Scientist: The target is a bacterial phage tail protein, with this sequence: MKTHAEQLEDVRRAIYEIEVNGIETEIEVNGNRRRVKRSDLKTLYAREAHLLRAVERESRQGLTYIIPI

The starting nanobody, numbered sequentially along its chain, is: QVQLQESGGGLVQAGGSLRLSCAASGGTLDDYNMAWFRQAPGKAREFAAGIDAFNGSTDYEDSVKGRFTISRDNAKNTMYLQMNSLKPEDTAVYYCAAKDWLDPDGGGSSSGYDYWGKGTQVTVSS

This is the structural model for those sequences.
């Protein structure tokens, strides 16, 4: 049930942990926790780019001043 | 555990067109790399077309390039296969398949896909 913005935050955190801290970490994929490591970075970058486009698209389409609670 | 359901198969004359649909439930399509496979009688299941979870990049088996178009509609949570200029050789059971976006198995191998529909029959008569 995560939004694209929430998923983007998760992917960016995983990339940061791997790139900067050298730490294998976990990410949720379709309700399952999956371990990710440096060899997964290419896939994580591709996912990040996808999620950025989705968030950007949603911002343009759903422009309102009311934030859901 | 995404569930996949194909529809749109049937009998069509050579040169005709069909549009197959693969409706997904229990999951969101952009979380999966998706593909269509087909299996002719007595043959192995083979890749026909695929669509990348991330950027929507498509890939086609050589024998269907230019005739088949894979697409998806995320609002309807449905993948499609538009099949034009159909030939008797296209006769097969067509399956939709999915694998998680993180799954390291890529490309057109059936062994890398975790979720499968039950298939829909396409029969092309001459």
């Amino acid at each position: 049930m995560k939004t694209h913005a929430e998923q983007l935050e998760d992917v960016r955190r995983a990339i940061y942990e791997i790139e900067v801290n050298g730490i294998e970490t976990e990410i949720e994929v379709n309700g399952n926790r999956r371990r990710v490591k440096r060899s997964d970075l290419k896939t994580l970058y591709a996912r990040e780019a996808h999620l950025l486009r989705a968030v950007e698209r949603e911002s343009r389409q759903g422009l309102t001043y009311i934030i859901p609670i | 555990q995404v569930q996949l359901q194909e529809s749109g198969g049937g009998l069509v004359q050579a040169g005709g067109s069909l549009r197959l649909s693969c409706a997904a439930s229990g999951g969101t399509l952009d979380d999966y790399n998706m593909a269509w496979f087909r299996q002719a009688p007595g043959k192995a299941r083979e890749f026909a077309a695929g669509i990348d979870a991330f950027n929507g990049s498509t890939d086609y088996e050589d024998s269907v390039k230019g005739r088949f178009t894979i697409s998806r509609d995320n609002a309807k949570n449905t993948m499609y296969l538009q099949m034009n200029s159909l030939k008797p050789e296209d006769t097969a059971v067509y399956y939709c398949a999915a694998k998680d976006w993180l799954d390291p198995d890529g490309g057109g191998s059936s062994s890398g896909y975790d979720y499968w529909g039950k298939g829909t029959q396409v029969t092309v008569s001459s």

All structures and binding effects here are computed, not measured.

Scientist: Is there any binding benefit from Tyr32His, Phe54Glu and Trp101Glu together? Tyr32 in CDR1 rests on target Asn30. Phe54 in CDR2 lies against target Thr43, Ala46, Arg47 and His50, and Trp101 in CDR3 against target Val29, Thr43, Leu44 and Arg47.

Colleague: None. They are a large predicted liability, with no reliable pose. Charged glutamates probably replace buried aromatic surface poorly, though no single substitution can be blamed.

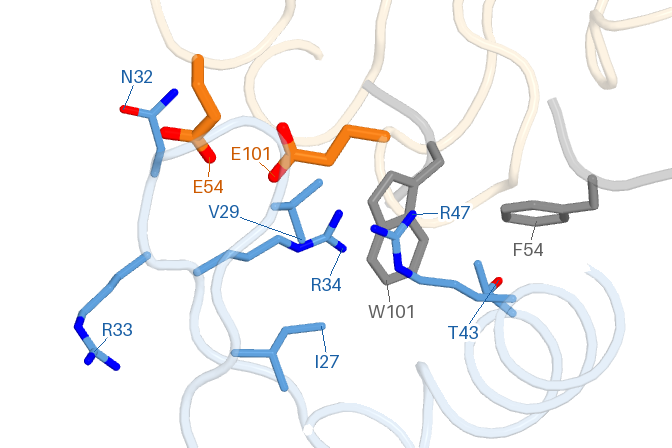
Trp101Glu and Phe54Glu near target Val29, Thr43 and Arg47, with old side chains gray, new ones orange and target residues blue. Dashes in these pictures mark polar contacts in a single prediction; the description keeps to bonds found in a majority of the models.

Scientist: Does Asp30Glu compromise binding relative to the running best, still the starting design? Asp30 in CDR1 hydrogen-bonds to target His4 and His50, leans on His50 and has a backbone hydrogen bond with Arg47.

Colleague: Yes, severely, by prediction, and the placement becomes uncertain. The charge is unchanged, so the extra length may fit badly in these surroundings.

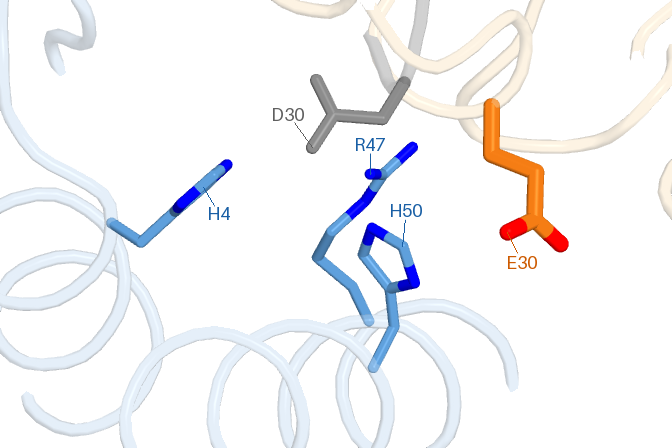
Asp30Glu with target His4, Arg47 and His50.

Scientist: How is the thermodynamic favorability of binding affected by Phe54Trp? Besides packing along the target helix, Phe54 has backbone hydrogen bonds with target His50 and Arg53.

Colleague: It is predicted to go down sharply. No dependable pose emerges, but the larger indole may be too bulky against the helix.

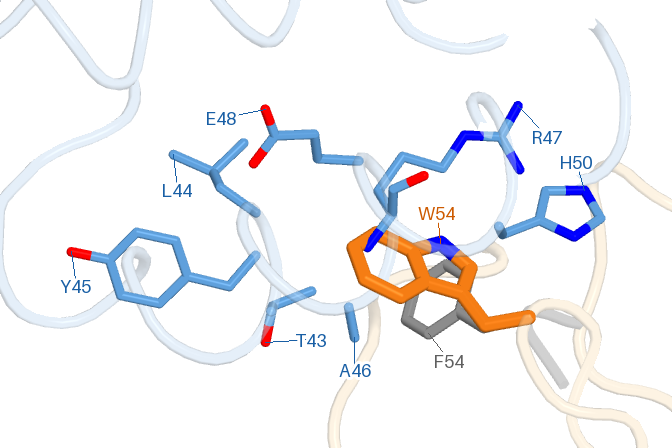
Phe54Trp laid onto the earlier pose, near target Thr43, Ala46, Arg47 and His50.

Scientist: What is the effect of Asp30Ser, at the aspartate bonded to target His4 and His50?

Colleague: Negative, and strongly so in the prediction. The pose is unresolved. Serine can hydrogen-bond, but it is shorter and uncharged, and may serve the histidines less well.

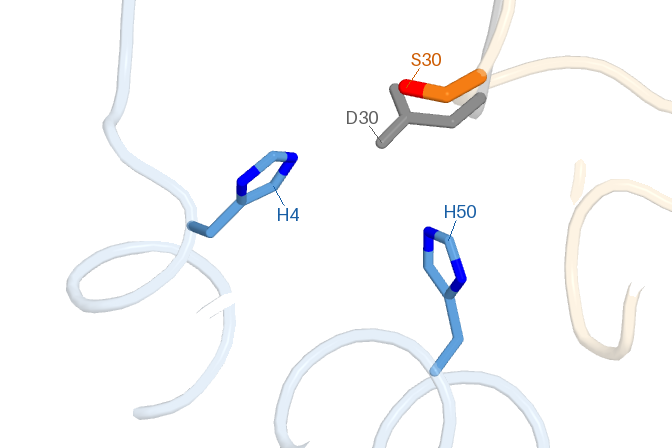
Asp30Ser laid onto the earlier pose, with target His4 and His50.

Scientist: For my report, what is the expected effect of Asp30Gly, Phe54Lys and Leu102Ile? Asp30 and Phe54 both meet target His50, while Leu102 in CDR3 sits on the target's strand residues Val29, Arg34 and Val36.

Colleague: They are expected to diminish binding, and give no trustworthy pose. Glycine removes the carboxylate, lysine brings positive charge near target arginines, and isoleucine branches closer to the backbone. Any could contribute.

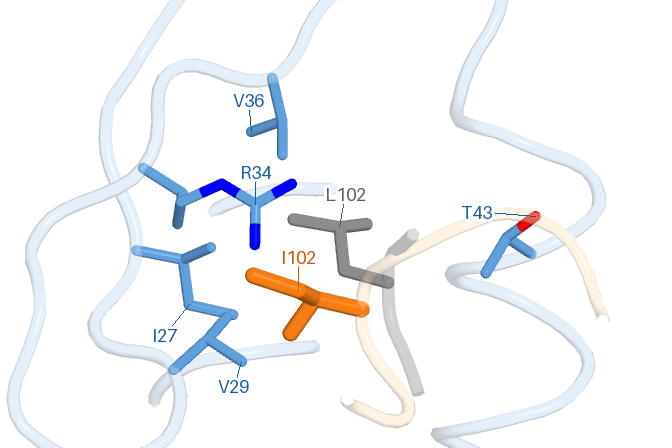
Leu102Ile laid onto the earlier pose, with target Val29, Arg34 and Val36.

Scientist: I only have budget for variants that improve binding. Does Asp30Glu with Ala53Leu and Phe54Leu qualify? Ala53 in CDR2 only grazes target His50, which Asp30 and Phe54 both press against.

Colleague: It doesn't; predicted binding is about flat, so nothing carries forward. Glu30 keeps contact with target His50 and forms a salt bridge with Arg57, but sits near the like-charged Glu58. Leu53 packs against target His50, Leu54 against Ala46 and His50, and binder Asp31 gains a backbone hydrogen bond with target Asn30. Gains and losses may cancel. Glu30 fares much better here than alone, so its neighbors seem to matter.

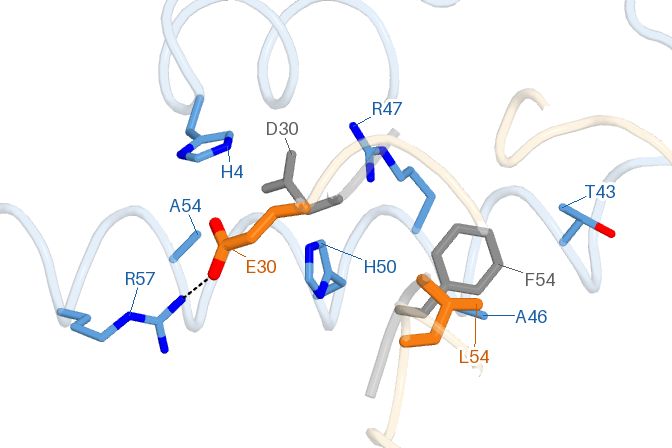
Phe54Leu and Asp30Glu with target Ala46, Arg47, His50 and Arg57.

Scientist: Any benefit from Tyr32His alone, changing the ring that rests on target Asn30?

Colleague: None. It is a predicted liability, with an uncertain pose. The smaller, more polar imidazole may cover that loop residue less well.

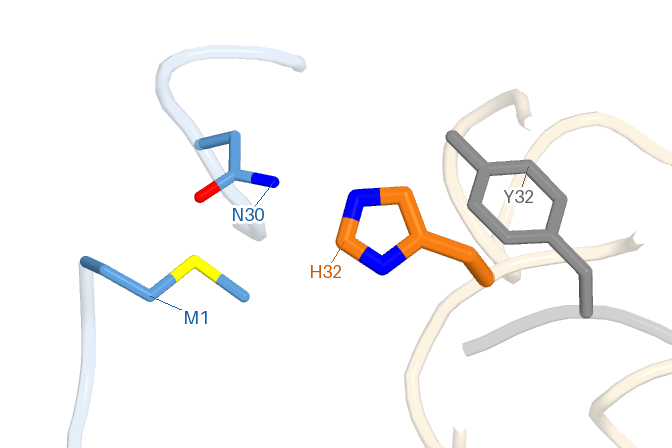
Tyr32His with target Met1 and Asn30.

Scientist: Do Asp30Glu, Tyr32Phe and Leu102Phe compromise binding? The original residues touch the target's histidines, its Asn30 and its strand patch, respectively.

Colleague: Yes, the prediction is poorer than for the running best, and no pose is convincing. Asp30Glu already does badly alone, so this says little about losing the tyrosine hydroxyl or enlarging Leu102.

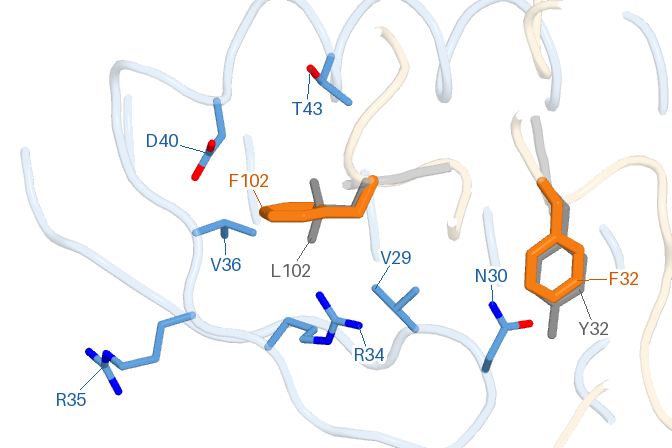
Leu102Phe and Tyr32Phe with target Val29, Asn30, Arg34 and Val36.

Scientist: How does Asp100Glu affect the favorability of binding? Asp100 in CDR3 packs against target Val29 and Asn30, hydrogen-bonds to Asn30 and forms a salt bridge with Arg34.

Colleague: It falls steeply in the prediction, leaving no settled pose. Charge alone seems insufficient: aspartate's shorter reach probably lets it satisfy both polar partners at once.

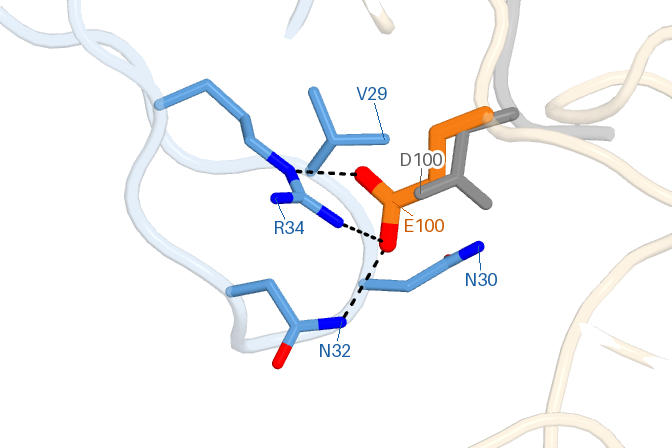
Asp100Glu with target Val29, Asn30 and Arg34.

Scientist: What does Asp30Tyr do, replacing the acid bonded to target His4 and His50?

Colleague: Negative, as modelled. A bulky neutral ring may not reproduce the carboxylate's hydrogen bonds. Without a firm pose, it is unclear why it costs less than serine or glutamate alone.

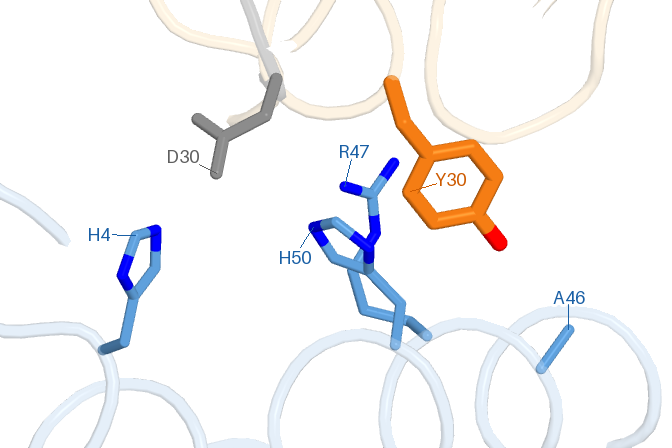
Asp30Tyr with target His4, Arg47 and His50.

Scientist: Briefly, what should I expect from Tyr32Ser, Asp100Ser and Leu102Asn? Tyr32 and Asp100 meet target Asn30, and Asp100 and Leu102 meet target Val29 and Arg34.

Colleague: Expect greatly diminished binding, with no reliable placement. A ring, a charge and a hydrophobic side chain all give way to small polar groups, probably undermining the hold on the target's loop and strands.

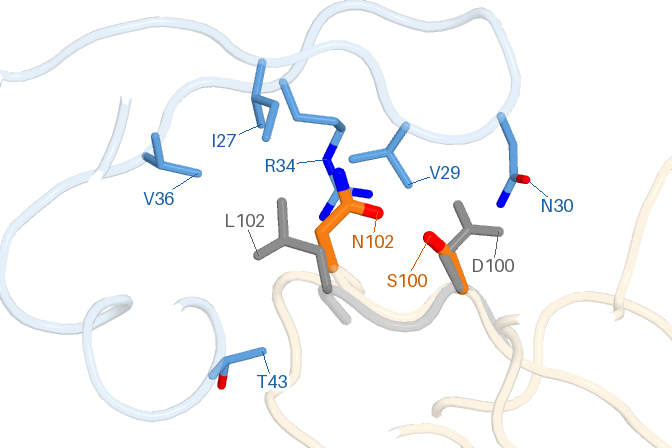
Leu102Asn and Asp100Ser laid onto the earlier pose, with target Val29, Asn30, Arg34 and Val36.

Scientist: Does Asp30Glu with Phe54Leu and Gly112Ser earn a place in my budget? Asp30 and Phe54 share target His50, while Gly112 in CDR3 has no lasting contact with the target.

Colleague: It qualifies; predicted binding goes up greatly, and this becomes the running best. Glu30 hydrogen-bonds to target His50 and packs against it. Leu54 lies on target Ala46 and Arg47, keeping the backbone bonds with His50 and Arg53. Binder Asp31 gains a backbone bond with target Asn30, and Leu102 reaches target Asp40. Ser112 makes no steady contact.

Scientist: Why does this differ from the earlier design with Glu30 and Leu54?

Colleague: That one had Leu53 and Gly112, so either position could explain it. Perhaps the smaller Leu54 accommodates the longer Glu30, or Ser112 steadies CDR3, but no design isolates the cause.

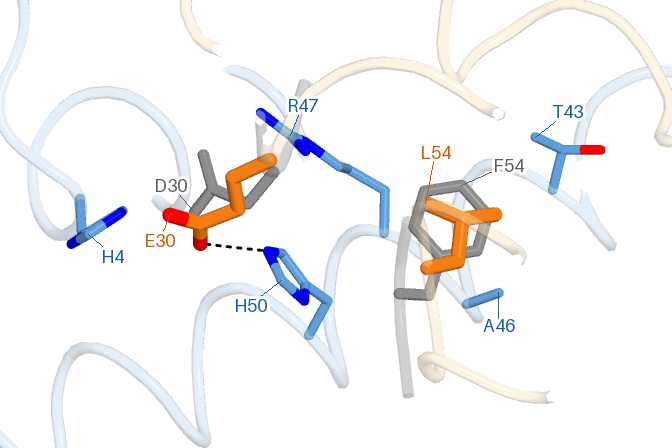
Phe54Leu and Asp30Glu with target His4, Ala46, Arg47 and His50.

Scientist: Building on that, is there any benefit from Leu54Tyr? Leu54 sits on target Ala46 and Arg47.

Colleague: None. It is a major predicted liability, and the pose becomes doubtful. Phenylalanine is tolerated in the starting design, but tyrosine, like tryptophan, is larger and carries a polar group, which may not suit this helix face.

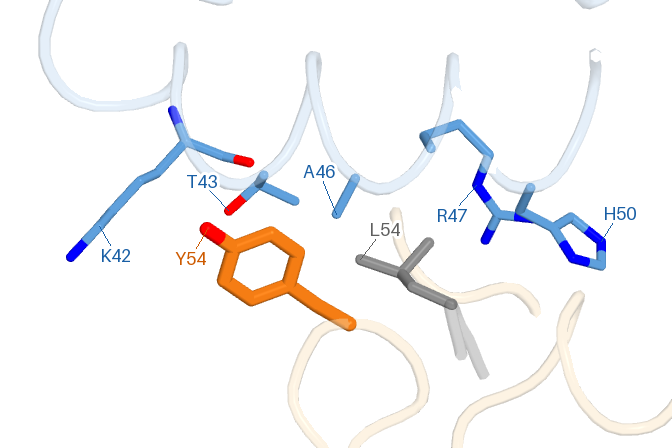
Leu54Tyr with target Thr43, Ala46, Arg47 and His50.

Scientist: Do Asp31Glu, Ala53Glu and Asp100Asn compromise binding? Asp31 in CDR1 forms a salt bridge with target Arg47, Ala53 brushes target His50, and Asp100 pairs with target Arg34.

Colleague: Yes, heavily, in the prediction, with no credible pose. Asparagine cannot make a salt bridge, Glu31 changes the reach toward Arg47, and Glu53 adds charge near the binder's own acids. Their effects can't be separated.

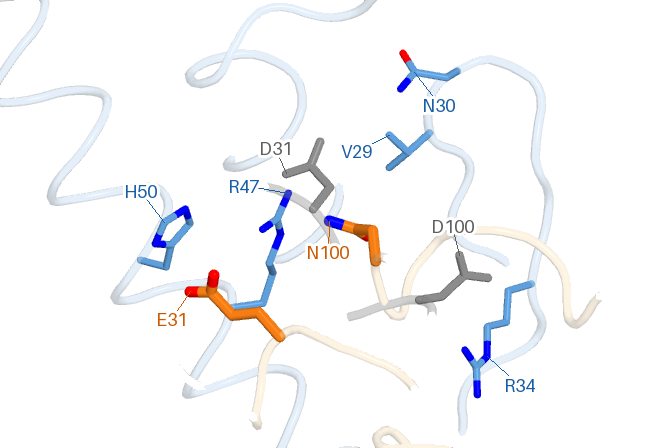
Asp100Asn and Asp31Glu with target Asn30, Arg34 and Arg47.

Scientist: What happens to the favorability of binding with Asp31Met alone? Asp31 has that salt bridge with target Arg47 and a backbone bond with target Asn30.

Colleague: It drops a long way, as computed. The pose is uncertain, but neutral methionine cannot pair with arginine, suggesting that a well-placed acid matters here.

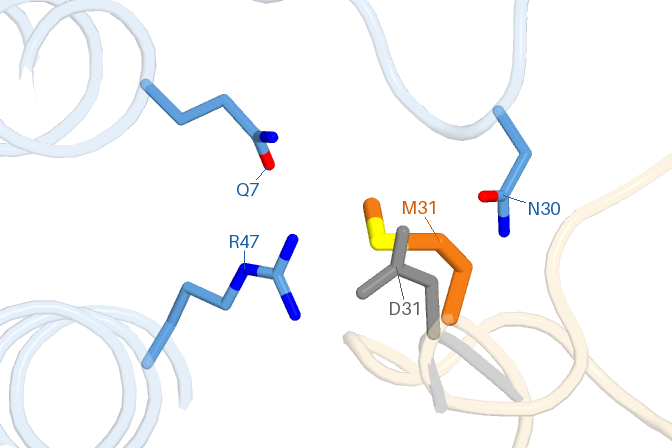
Asp31Met laid onto the earlier pose, with target Gln7, Asn30 and Arg47.

Scientist: A verdict on Asp31Lys, Tyr32Asp and Leu54His? Asp31 and Leu54 both contact target Arg47, and Tyr32 covers target Asn30.

Colleague: Negative, by a wide predicted margin, and without a dependable pose. Lysine may repel Arg47, while the other substitutions put more polar groups at packing positions. All could play a part.

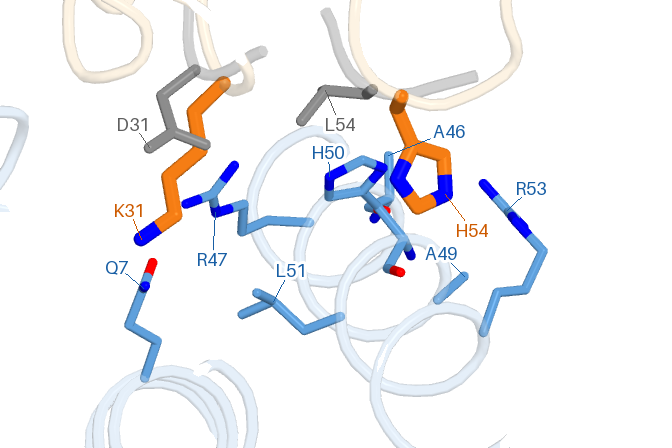
Leu54His and Asp31Lys laid onto the earlier pose, with target Ala46, Arg47 and His50.

Scientist: For the report, what is the expected effect of Pro104Ser? Pro104 in CDR3 makes no persistent contact with the target.

Colleague: It is expected to enhance binding, and the design becomes the running best. Ser104 hydrogen-bonds to target Thr43, although Leu54 loses its backbone bond with target His50. Serine's small hydroxyl side chain suits a threonine partner, and removing proline may also let the loop settle.

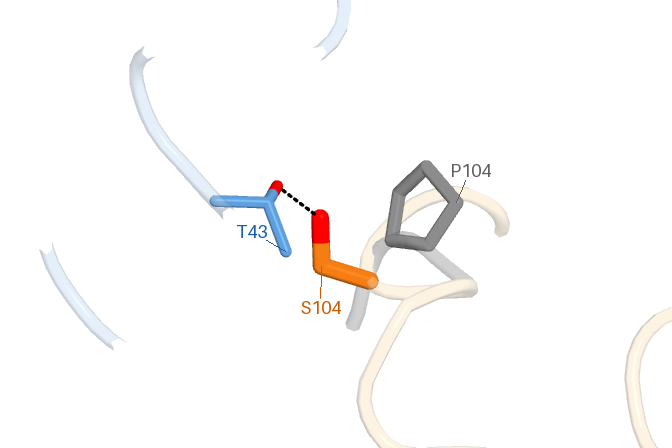
Pro104Ser with target Thr43.

Scientist: With Ser104 kept, do Ala53Asn, Trp101Tyr and Leu102His qualify for the budget? Ala53 skims target His50, Trp101 spans target Val29, Thr43, Leu44 and Arg47, and Leu102 covers the strand patch.

Colleague: They don't; predicted binding goes far down, and the placement is unreliable. A smaller ring at 101 and a polar one at 102 probably weaken the hydrophobic packing, though Asn53 may contribute too.

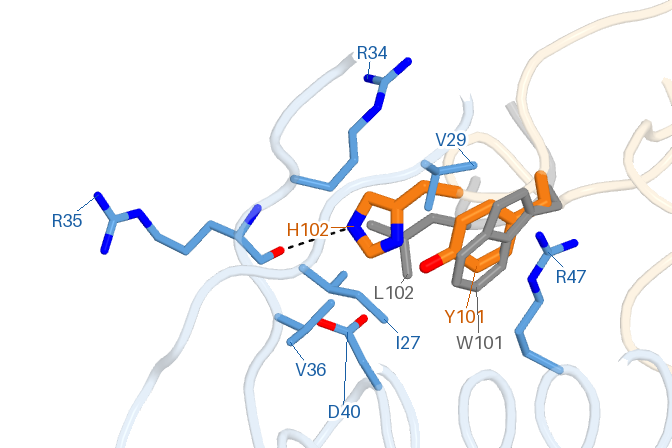
Trp101Tyr and Leu102His with target Val29, Arg34, Val36 and Arg47.

Scientist: Any benefit from Tyr32Leu, Ala53Tyr and Ser104Gly? Tyr32 rests on target Asn30, Ala53 just reaches target His50, and Ser104 bonds to target Thr43.

Colleague: None. They are a large predicted liability. Leu32 hardly reaches target Asn30, and Gly104 loses the bond to Thr43. Tyr53 packs against target Arg47 and His50, and Leu54 also meets His50, but Glu30 loses its hold there and Asp31 its backbone bond with Asn30. The new ring may displace CDR1, with the added packing failing to repay the combined losses.

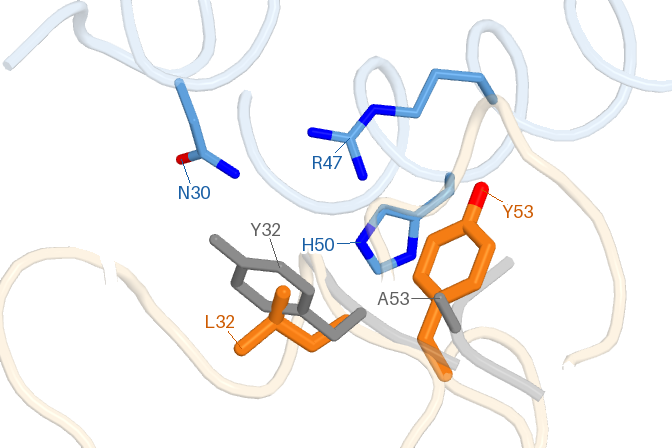
Ala53Tyr and Tyr32Leu with target Asn30, Arg47 and His50.

Scientist: Which design is best overall?

Colleague: The one carrying Asp30Glu, Phe54Leu, Pro104Ser and Gly112Ser, predicted to bind far better than the start, with a confidently modelled interface. Its sequence is: QVQLQESGGGLVQAGGSLRLSCAASGGTLEDYNMAWFRQAPGKAREFAAGIDALNGSTDYEDSVKGRFTISRDNAKNTMYLQMNSLKPEDTAVYYCAAKDWLDSDGGGSSSSYDYWGKGTQVTVSS

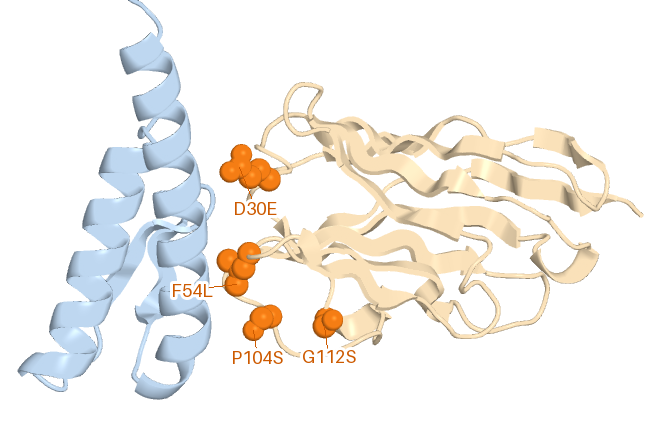
The whole final complex, with the target pale blue, the binder pale orange and side chains that differ from the start as orange spheres.

Scientist: So what does this target want from a binder?

Colleague: The predictions favor a hydrophobic center flanked by well-placed acids. Binder Trp101 bridges target Val29 and the helix around Leu44, and Leu102 covers the strand valines, though both were changed only in combinations. Asp31 pairs with target Arg47, and Asp100 and Asp103 with target Arg34. Tyr32 supplies a ring against target Asn30, and Ser104 a small hydroxyl for target Thr43. Along the helix, they favor Glu30 at target His50 together with a compact, nonpolar Leu54, in a design that also has Ala53 and Ser112.

They argue against neutralizing Asp31, lengthening Asp100, swapping Tyr32 for histidine, placing tyrosine or tryptophan at 54, or changing Asp30 on its own. Even a substitution that keeps the charge depends on its reach and its neighbors.